The target is a DUF4406 domain-containing protein from Prevotellaceae.

Target sequence: MSKKKIYISSPITGYNLNERHKFFARIEKELTILGYKAVNPMSKPLSDSAPYTEHMKEDLRLLLGCDGIVVPNRWRCSKGCETERRVADACGIPVVGVIGEAHDLQILNAI

The starting design, a 90-residue minibinder: SSALEELEKAHRKVAKKAKTSEEQSQSNALENQIEYYKQLEKNPSKEDREILIRIIKQFIKLAENSYKKSKSPVIKEQIKLFKQLLKLAQ

Structure prediction before any mutation:
């Protein structure tokens, strides 16, 4: 049985990039423990210095290939996260979990 | 190791009873977490153990909420098994 693919949505712009890489890697590990295939947008081959719109295009391509999404509880406070959530909603990609205020992954709907 | 073998045996019996989408989802989650616990016994990591414990606790909450609505005896058995795994992981 192929594993369900879960996209990790969390803010990147305006944060320390090394911290964000470590944070996404931790969420990826947690999804792996849960039996999912994590899709980590920070692992894509685009340079961190590439334009925002290039990152957004590739991130959306990754999201569209996923079976589910994890989102931050304050997704409306990030343009990238808001775009990802609204695309997921429009495309029927369920929210599996939420990244809470303590930066912890909370599962809402296991698939 | 004897407690783990009893847990695995009980899980396999309960997994055969899982019929609804929700019961099957819980069964798959328990199986994945048991397999991860077994990997932790082979390659211990305090950080990964703490992550597993937090995940098990979350699934206990999910299963308890599901049981309140469905009253499924399968889900009730699954809650017991998640709690047994939690005890082993702690």

The site centres on a target helix bearing Arg26, Lys29, Glu30, Thr32, Ile33 and Leu34, and takes in the following loop and a strand carrying Leu105 and Ile107. The binder meets it with helices 2 and 3. All structures and outcomes here are computed, and none has been measured in a lab.

## Mutant 1: Q58M

The starting design serves as the current lead, and its Gln58 hydrogen-bonds to the backbone of target Leu105 and Ile107. Compared with it, Q58M is predicted to reduce affinity. No reliable binding pose emerges, probably because methionine lacks the amide that pairs with this strand.

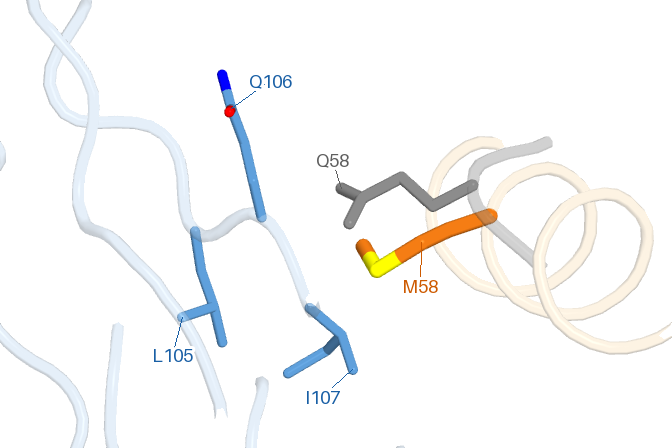
Q58M is shown with the old side chain in gray, the new one in orange, and target Leu105, Gln106 and Ile107 in blue. The close-ups each come from a single predicted structure, whose polar contacts are dashed; the text follows the consensus of the predictions, so the two can differ.

## Mutant 2: Y36R

Binder Tyr36, in helix 2, rests against target Ile33. For predicted binding, Y36R is strongly detrimental. The binder cannot be placed with confidence, and a flexible, charged arginine may be a poor cover for that hydrophobic side chain.

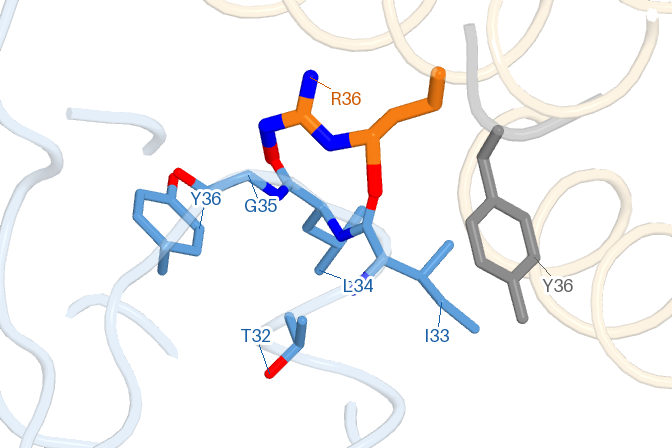
Y36R is shown beside target residues Thr32 through Tyr36.

## Mutant 3: Y36F and L62F

Phenylalanines replace binder Tyr36 and Leu62, which touch target Ile33 and Ile107 respectively. Predicted affinity stays about the same, and neither mutation is kept. Each ring retains its predecessor's partner, suggesting that the tyrosine hydroxyl is dispensable and that position 62 has room to spare.

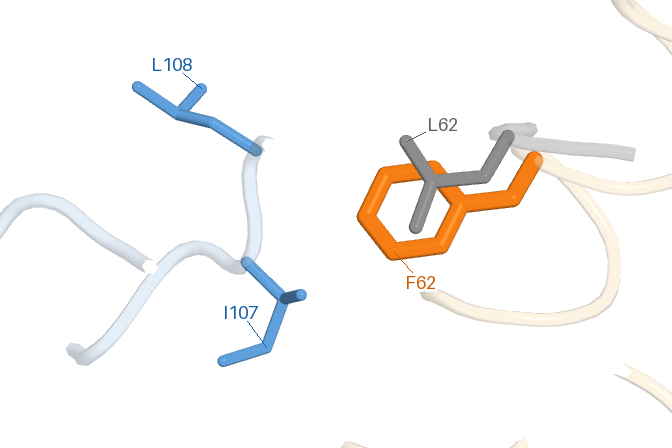
L62F is shown with target Ile107 and Leu108.

## Mutant 4: Y36M and Q58L

These mutations remove the binder's ring against target Ile33 and its amide at the target strand. Compared with the current lead, they are predicted to reduce affinity sharply. The pose is uncertain; both losses could contribute, but their shares cannot be separated.

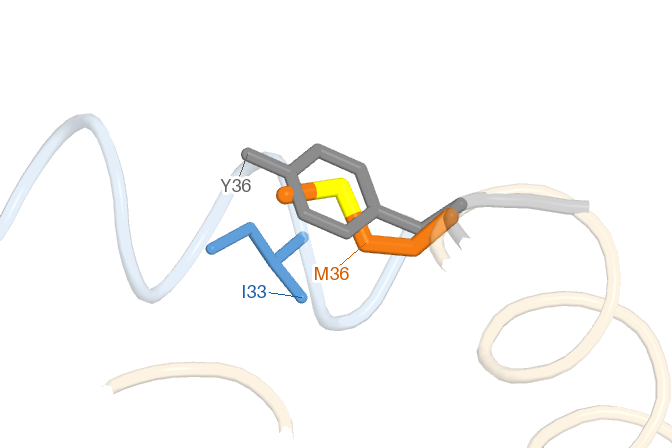
Y36M, overlaid on the earlier design's pose, is shown with target Ile33.

## Mutant 5: Y36F and Q58M

Binder Tyr36, against target Ile33, becomes phenylalanine, while the strand-binding Gln58 becomes methionine. For modelled binding, the pair is detrimental. No dependable pose results, and since Q58M does similar harm alone, the missing amide is the likelier cause.

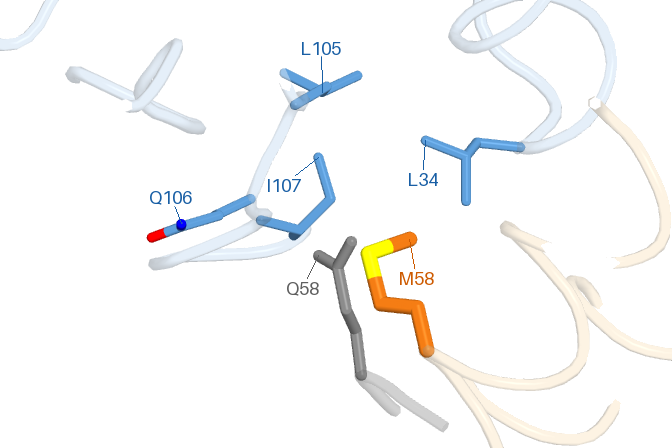
Q58M is shown with target Leu34, Leu105, Gln106 and Ile107.

## Mutant 6: R54S

Binder Arg54 forms a salt bridge with target Glu30 but also lies near the positive target Arg26. Predicted affinity for R54S is essentially unchanged, so arginine stays. Serine makes no lasting contact, and losing an attraction together with a repulsion may roughly cancel out.

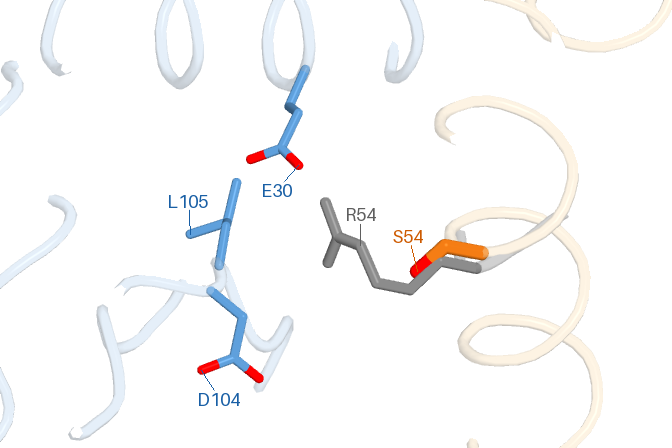
R54S is shown with target Glu30, Asp104 and Leu105.

## Mutant 7: I51K

Binder Ile51, in helix 3, lies against target Glu30 and Ile33. I51K is predicted to reduce affinity greatly relative to the current lead. No convincing pose is found. Any attraction to the glutamate apparently fails to repay the cost of replacing hydrophobic packing with a charge.

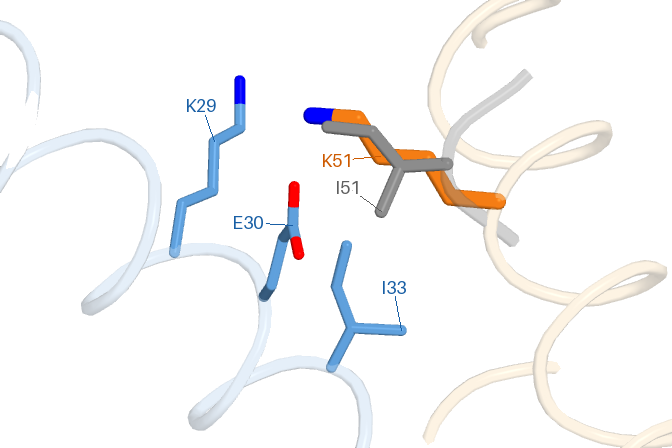
I51K is shown with target Lys29, Glu30 and Ile33.

## Mutant 8: I55L and Q58F

Binder Ile55 contacts target Ile33 and Leu34, while binder Gln58 bonds to the strand. For predicted binding, combining I55L with Q58F is detrimental. The pose is unresolved. Phenylalanine cannot replace the amide's hydrogen bonds and leucine may fit differently, but neither effect is isolated.

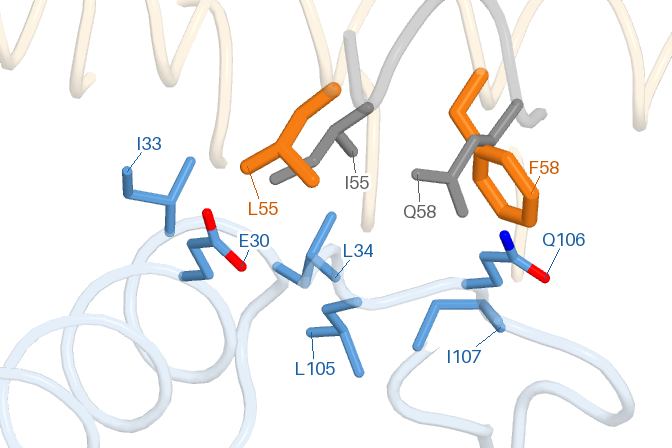
I55L and Q58F are shown with target Glu30, Ile33, Leu34 and Leu105 through Ile107.

## Mutant 9: N32V

Binder Asn32, in helix 2, hydrogen-bonds to the backbone of target Leu34 and touches both that residue and Gly35. Predicted affinity for N32V stays about level, and the current lead stands. Valine keeps only the glycine contact, which suggests that the asparagine's bond brings little net benefit.

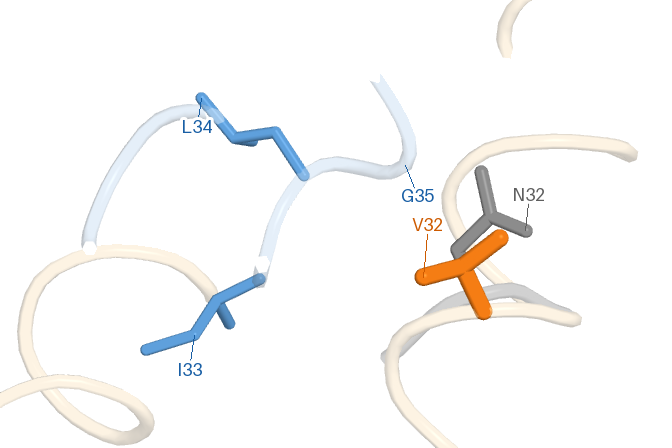
N32V is shown with target Ile33, Leu34 and Gly35.

## Mutant 10: I55V

This mutation trims one carbon from binder Ile55 where it meets target Ile33 and Leu34. Compared with the current lead, I55V is predicted to reduce affinity. The binder's placement becomes uncertain, perhaps because valine is too short to fill the space against this hydrophobic pair.

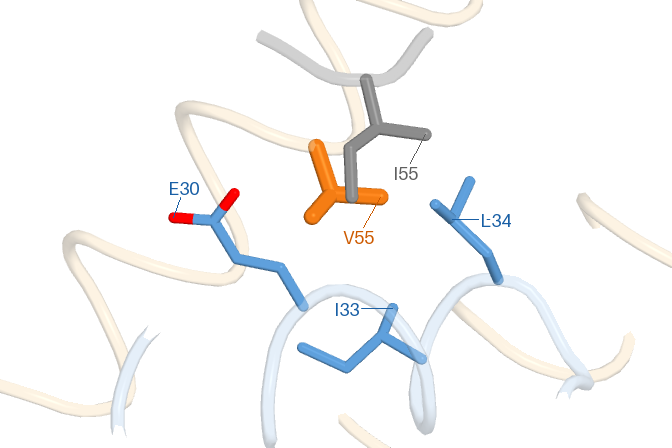
I55V is shown with target Glu30, Ile33 and Leu34.

## Mutant 11: N32S

Serine replaces binder Asn32, the backbone partner of target Leu34. For predicted binding, N32S is beneficial, and this mutant becomes the current lead. Ser32 bonds to the backbone of target Thr32 instead, and binder Ser25 gains a bond to the backbone of target Ile111. A smaller polar side chain may let helix 2 settle more favorably.

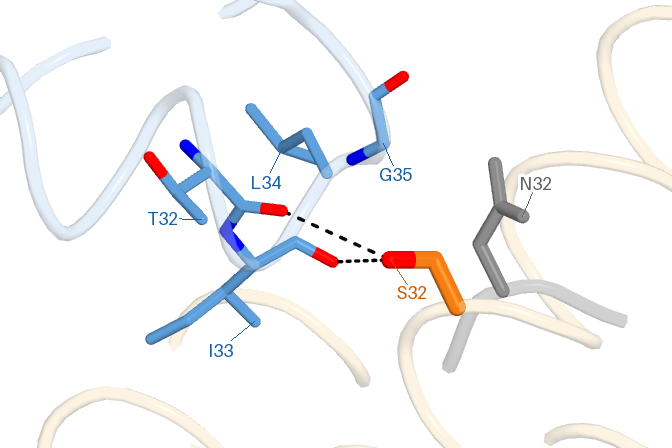
N32S is shown with target Thr32, Ile33, Leu34 and Gly35.

## Mutant 12: S32L

Leucine replaces binder Ser32, removing the hydroxyl that reaches the backbone of target Thr32. Predicted affinity goes down steeply. There is no trustworthy pose, and the larger, nonpolar side chain probably crowds the end of the target helix.

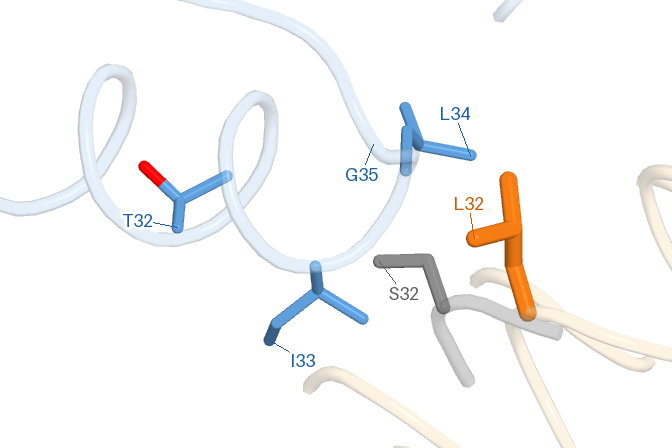
S32L is shown with target residues Thr32 through Gly35.

## Mutant 13: S32L and R54N

Binder Ser32 bonds to target Thr32, while binder Arg54, beside target Glu30 and Arg26, now also bonds to the backbone of target Leu105. Together, S32L and R54N are predicted to reduce affinity. Leu32 only grazes target Ile33 through Gly35, and Asn54 finds no stable partner. Binder Ser25 and Phe59 also lose target Ile111 and Ala110, respectively. Leucine is the likely cause, though the contacts do not explain why the pair suffers less than S32L alone.

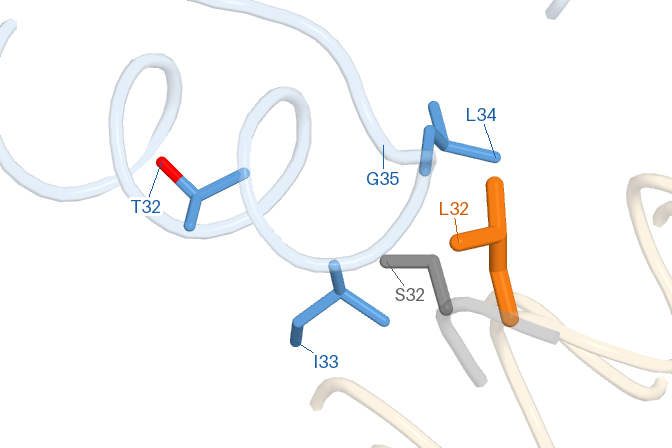
S32L is shown beside target Thr32, Ile33, Leu34 and Gly35.

## Mutant 14: Y36F and F59R

Binder Tyr36 touches target Ile33, and binder Phe59 sits against target Leu34 and Ala110. For predicted binding, Y36F with F59R is strongly beneficial, and both join N32S in the current lead.

Arg59 still lies against target Leu34 and adds hydrogen bonds to its backbone and to the target's own Tyr36. Binder Phe36 spans target Lys29 and Ile33. Binder Ser32 gains a bond to target Lys3 and contact with Ile33, whose backbone now bonds to binder Gln33, while binder Arg54 loses its strand bond. Arginine plausibly suits this spot because its long stem packs while its tip donates hydrogen bonds, but neither mutation is tested alone.

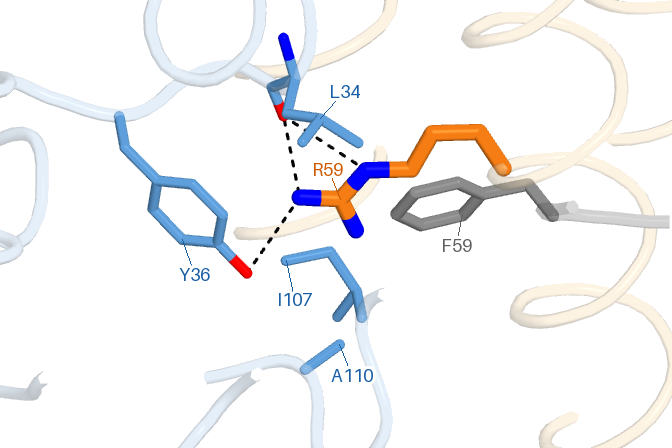
F59R is shown with target Leu34, Tyr36, Ile107 and Ala110.

## Mutant 15: A29V and F36I

Binder Ala29 lightly brushes target Ile33 through Gly35, and binder Phe36 covers target Lys29 and Ile33. With A29V and F36I, predicted affinity falls sharply. No clear pose emerges; crowding by valine, loss of the flat ring, or both could be responsible.

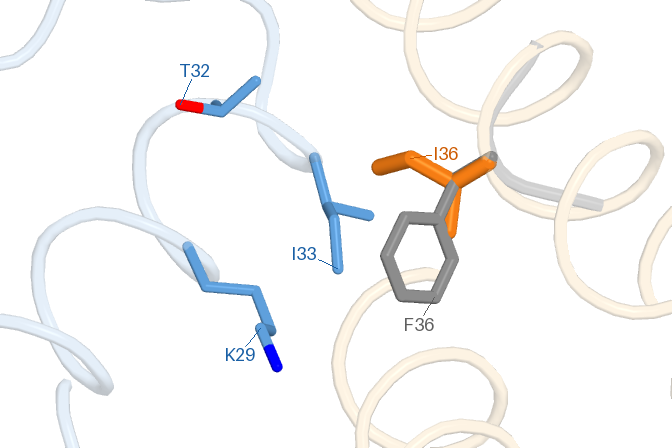
F36I, overlaid on the earlier design's pose, is shown with target Lys29, Thr32 and Ile33.

## Mutant 16: Q33F and I51Y

Binder Gln33 touches target Ile33 and bonds to its backbone, while binder Ile51 now rests on target Arg26. Compared with the current lead, Q33F with I51Y is predicted to reduce affinity greatly. Phe33 meets target Ile33 and Leu34, Tyr51 meets target Glu30 and Ile33, and binder Ser25 gains packing against target Ile111. However, binder Ser32 loses target Lys3, and binder Phe36 and Asp48 both lose target Lys29. The rings may shift the binder away from its polar partners.

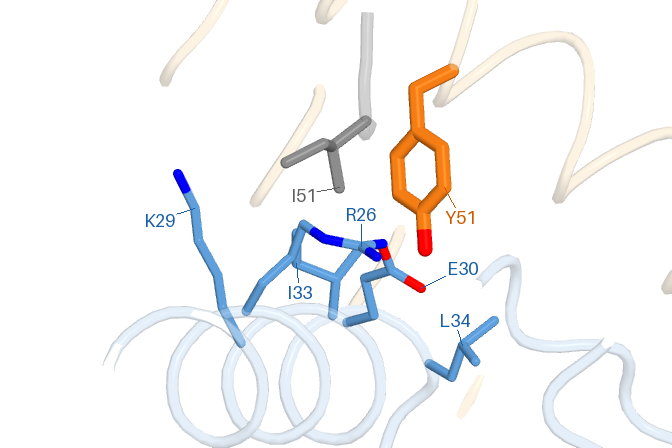
I51Y is shown with target Arg26, Lys29, Glu30, Ile33 and Leu34.

## Mutant 17: R54Y

Binder Arg54 still pairs with target Glu30 near Arg26. For modelled binding, R54Y is roughly neutral and is not carried forward. Tyrosine exchanges both charge interactions for a bond to the backbone of target Leu105, apparently an even trade.

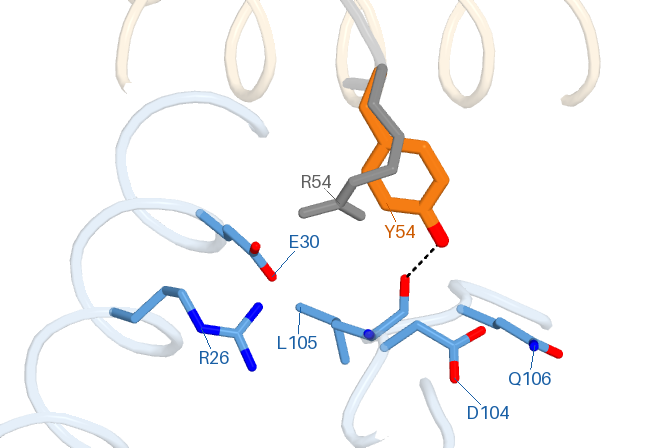
R54Y is shown with target Arg26, Glu30 and Asp104 through Gln106.

## Mutant 18: S32M and I51Y

Binder Ser32 bonds to target Lys3 and Thr32 and touches Ile33, while binder Ile51 contacts target Arg26. Predicted affinity for S32M with I51Y drops a long way. No reliable pose remains. Methionine may crowd the site as leucine seems to, though tyrosine could also contribute.

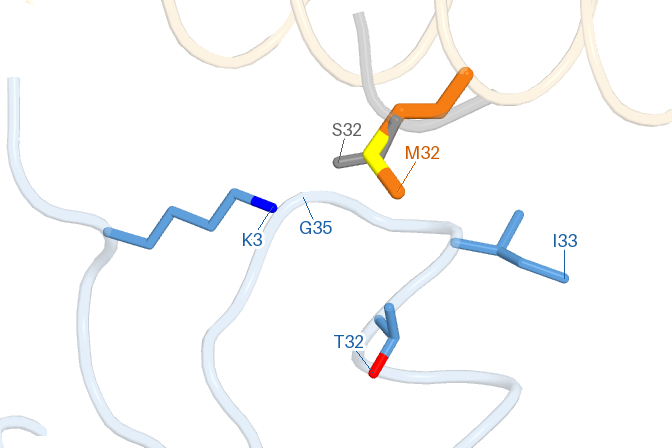
S32M is shown with target Lys3, Thr32, Ile33 and Gly35.

## Mutant 19: Q33F

Here only binder Gln33, the backbone partner of target Ile33, changes. Q33F is predicted to leave affinity far below that of the current lead. The ring contacts target Ile33 and Leu34. Binder Ser32 trades its Lys3 bond and Ile33 packing for backbone bonds to target Ile33 and Gly35, and binder Phe36 loses target Lys29. Hydrophobic contact seems a poor substitute for the arrangement that glutamine supports.

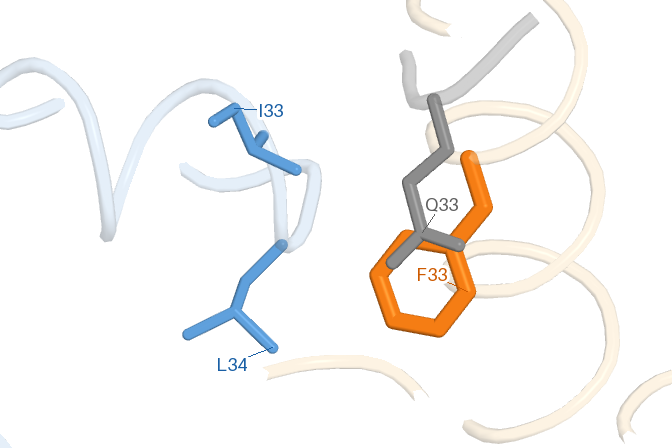
Q33F is shown with target Ile33 and Leu34.

## What the target wants

The best design overall is mutant 14, which carries N32S, Y36F and F59R. It has a confidently modelled interface and is predicted to bind far better than the start.

Final sequence: SSALEELEKAHRKVAKKAKTSEEQSQSNALESQIEFYKQLEKNPSKEDREILIRIIKQRIKLAENSYKKSKSPVIKEQIKLFKQLLKLAQ

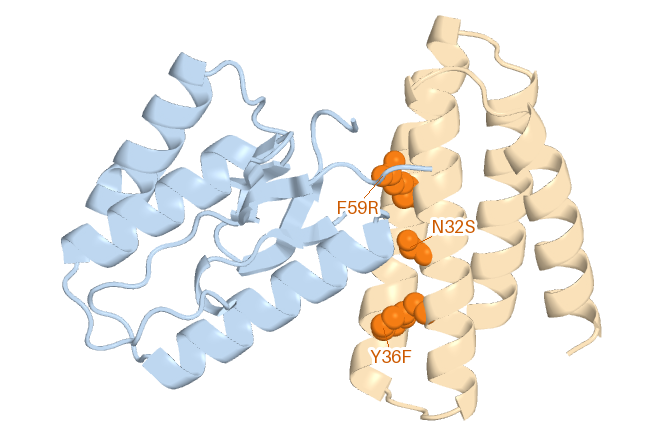
The final complex is shown with the target in pale blue, the binder in pale orange, and side chains that differ from the start as orange spheres.

The predictions favor hydrophobic cover for target Ile33 and Leu34, with an aromatic ring at binder position 36 and isoleucine at 55. They also favor keeping binder Ile51, while position 62 appears to accept leucine or phenylalanine against target Ile107.

Around that patch, they favor side chains that hydrogen-bond to the target backbone. Binder Ser32, Gln33 and Arg59 (tested only alongside Phe36) engage the end of the target helix, binder Gln58 holds the strand, and binder Ser25 reaches target Ile111. Binder Asp48 adds a salt bridge to target Lys29, though neither it nor Ser25 is varied. Binder position 54 is permissive, accepting arginine, serine or tyrosine.

The predictions argue against a positive charge at binder position 36 or 51, a bulky residue at 32, a shorter one at 55, and hydrophobic replacements for Gln33 or Gln58.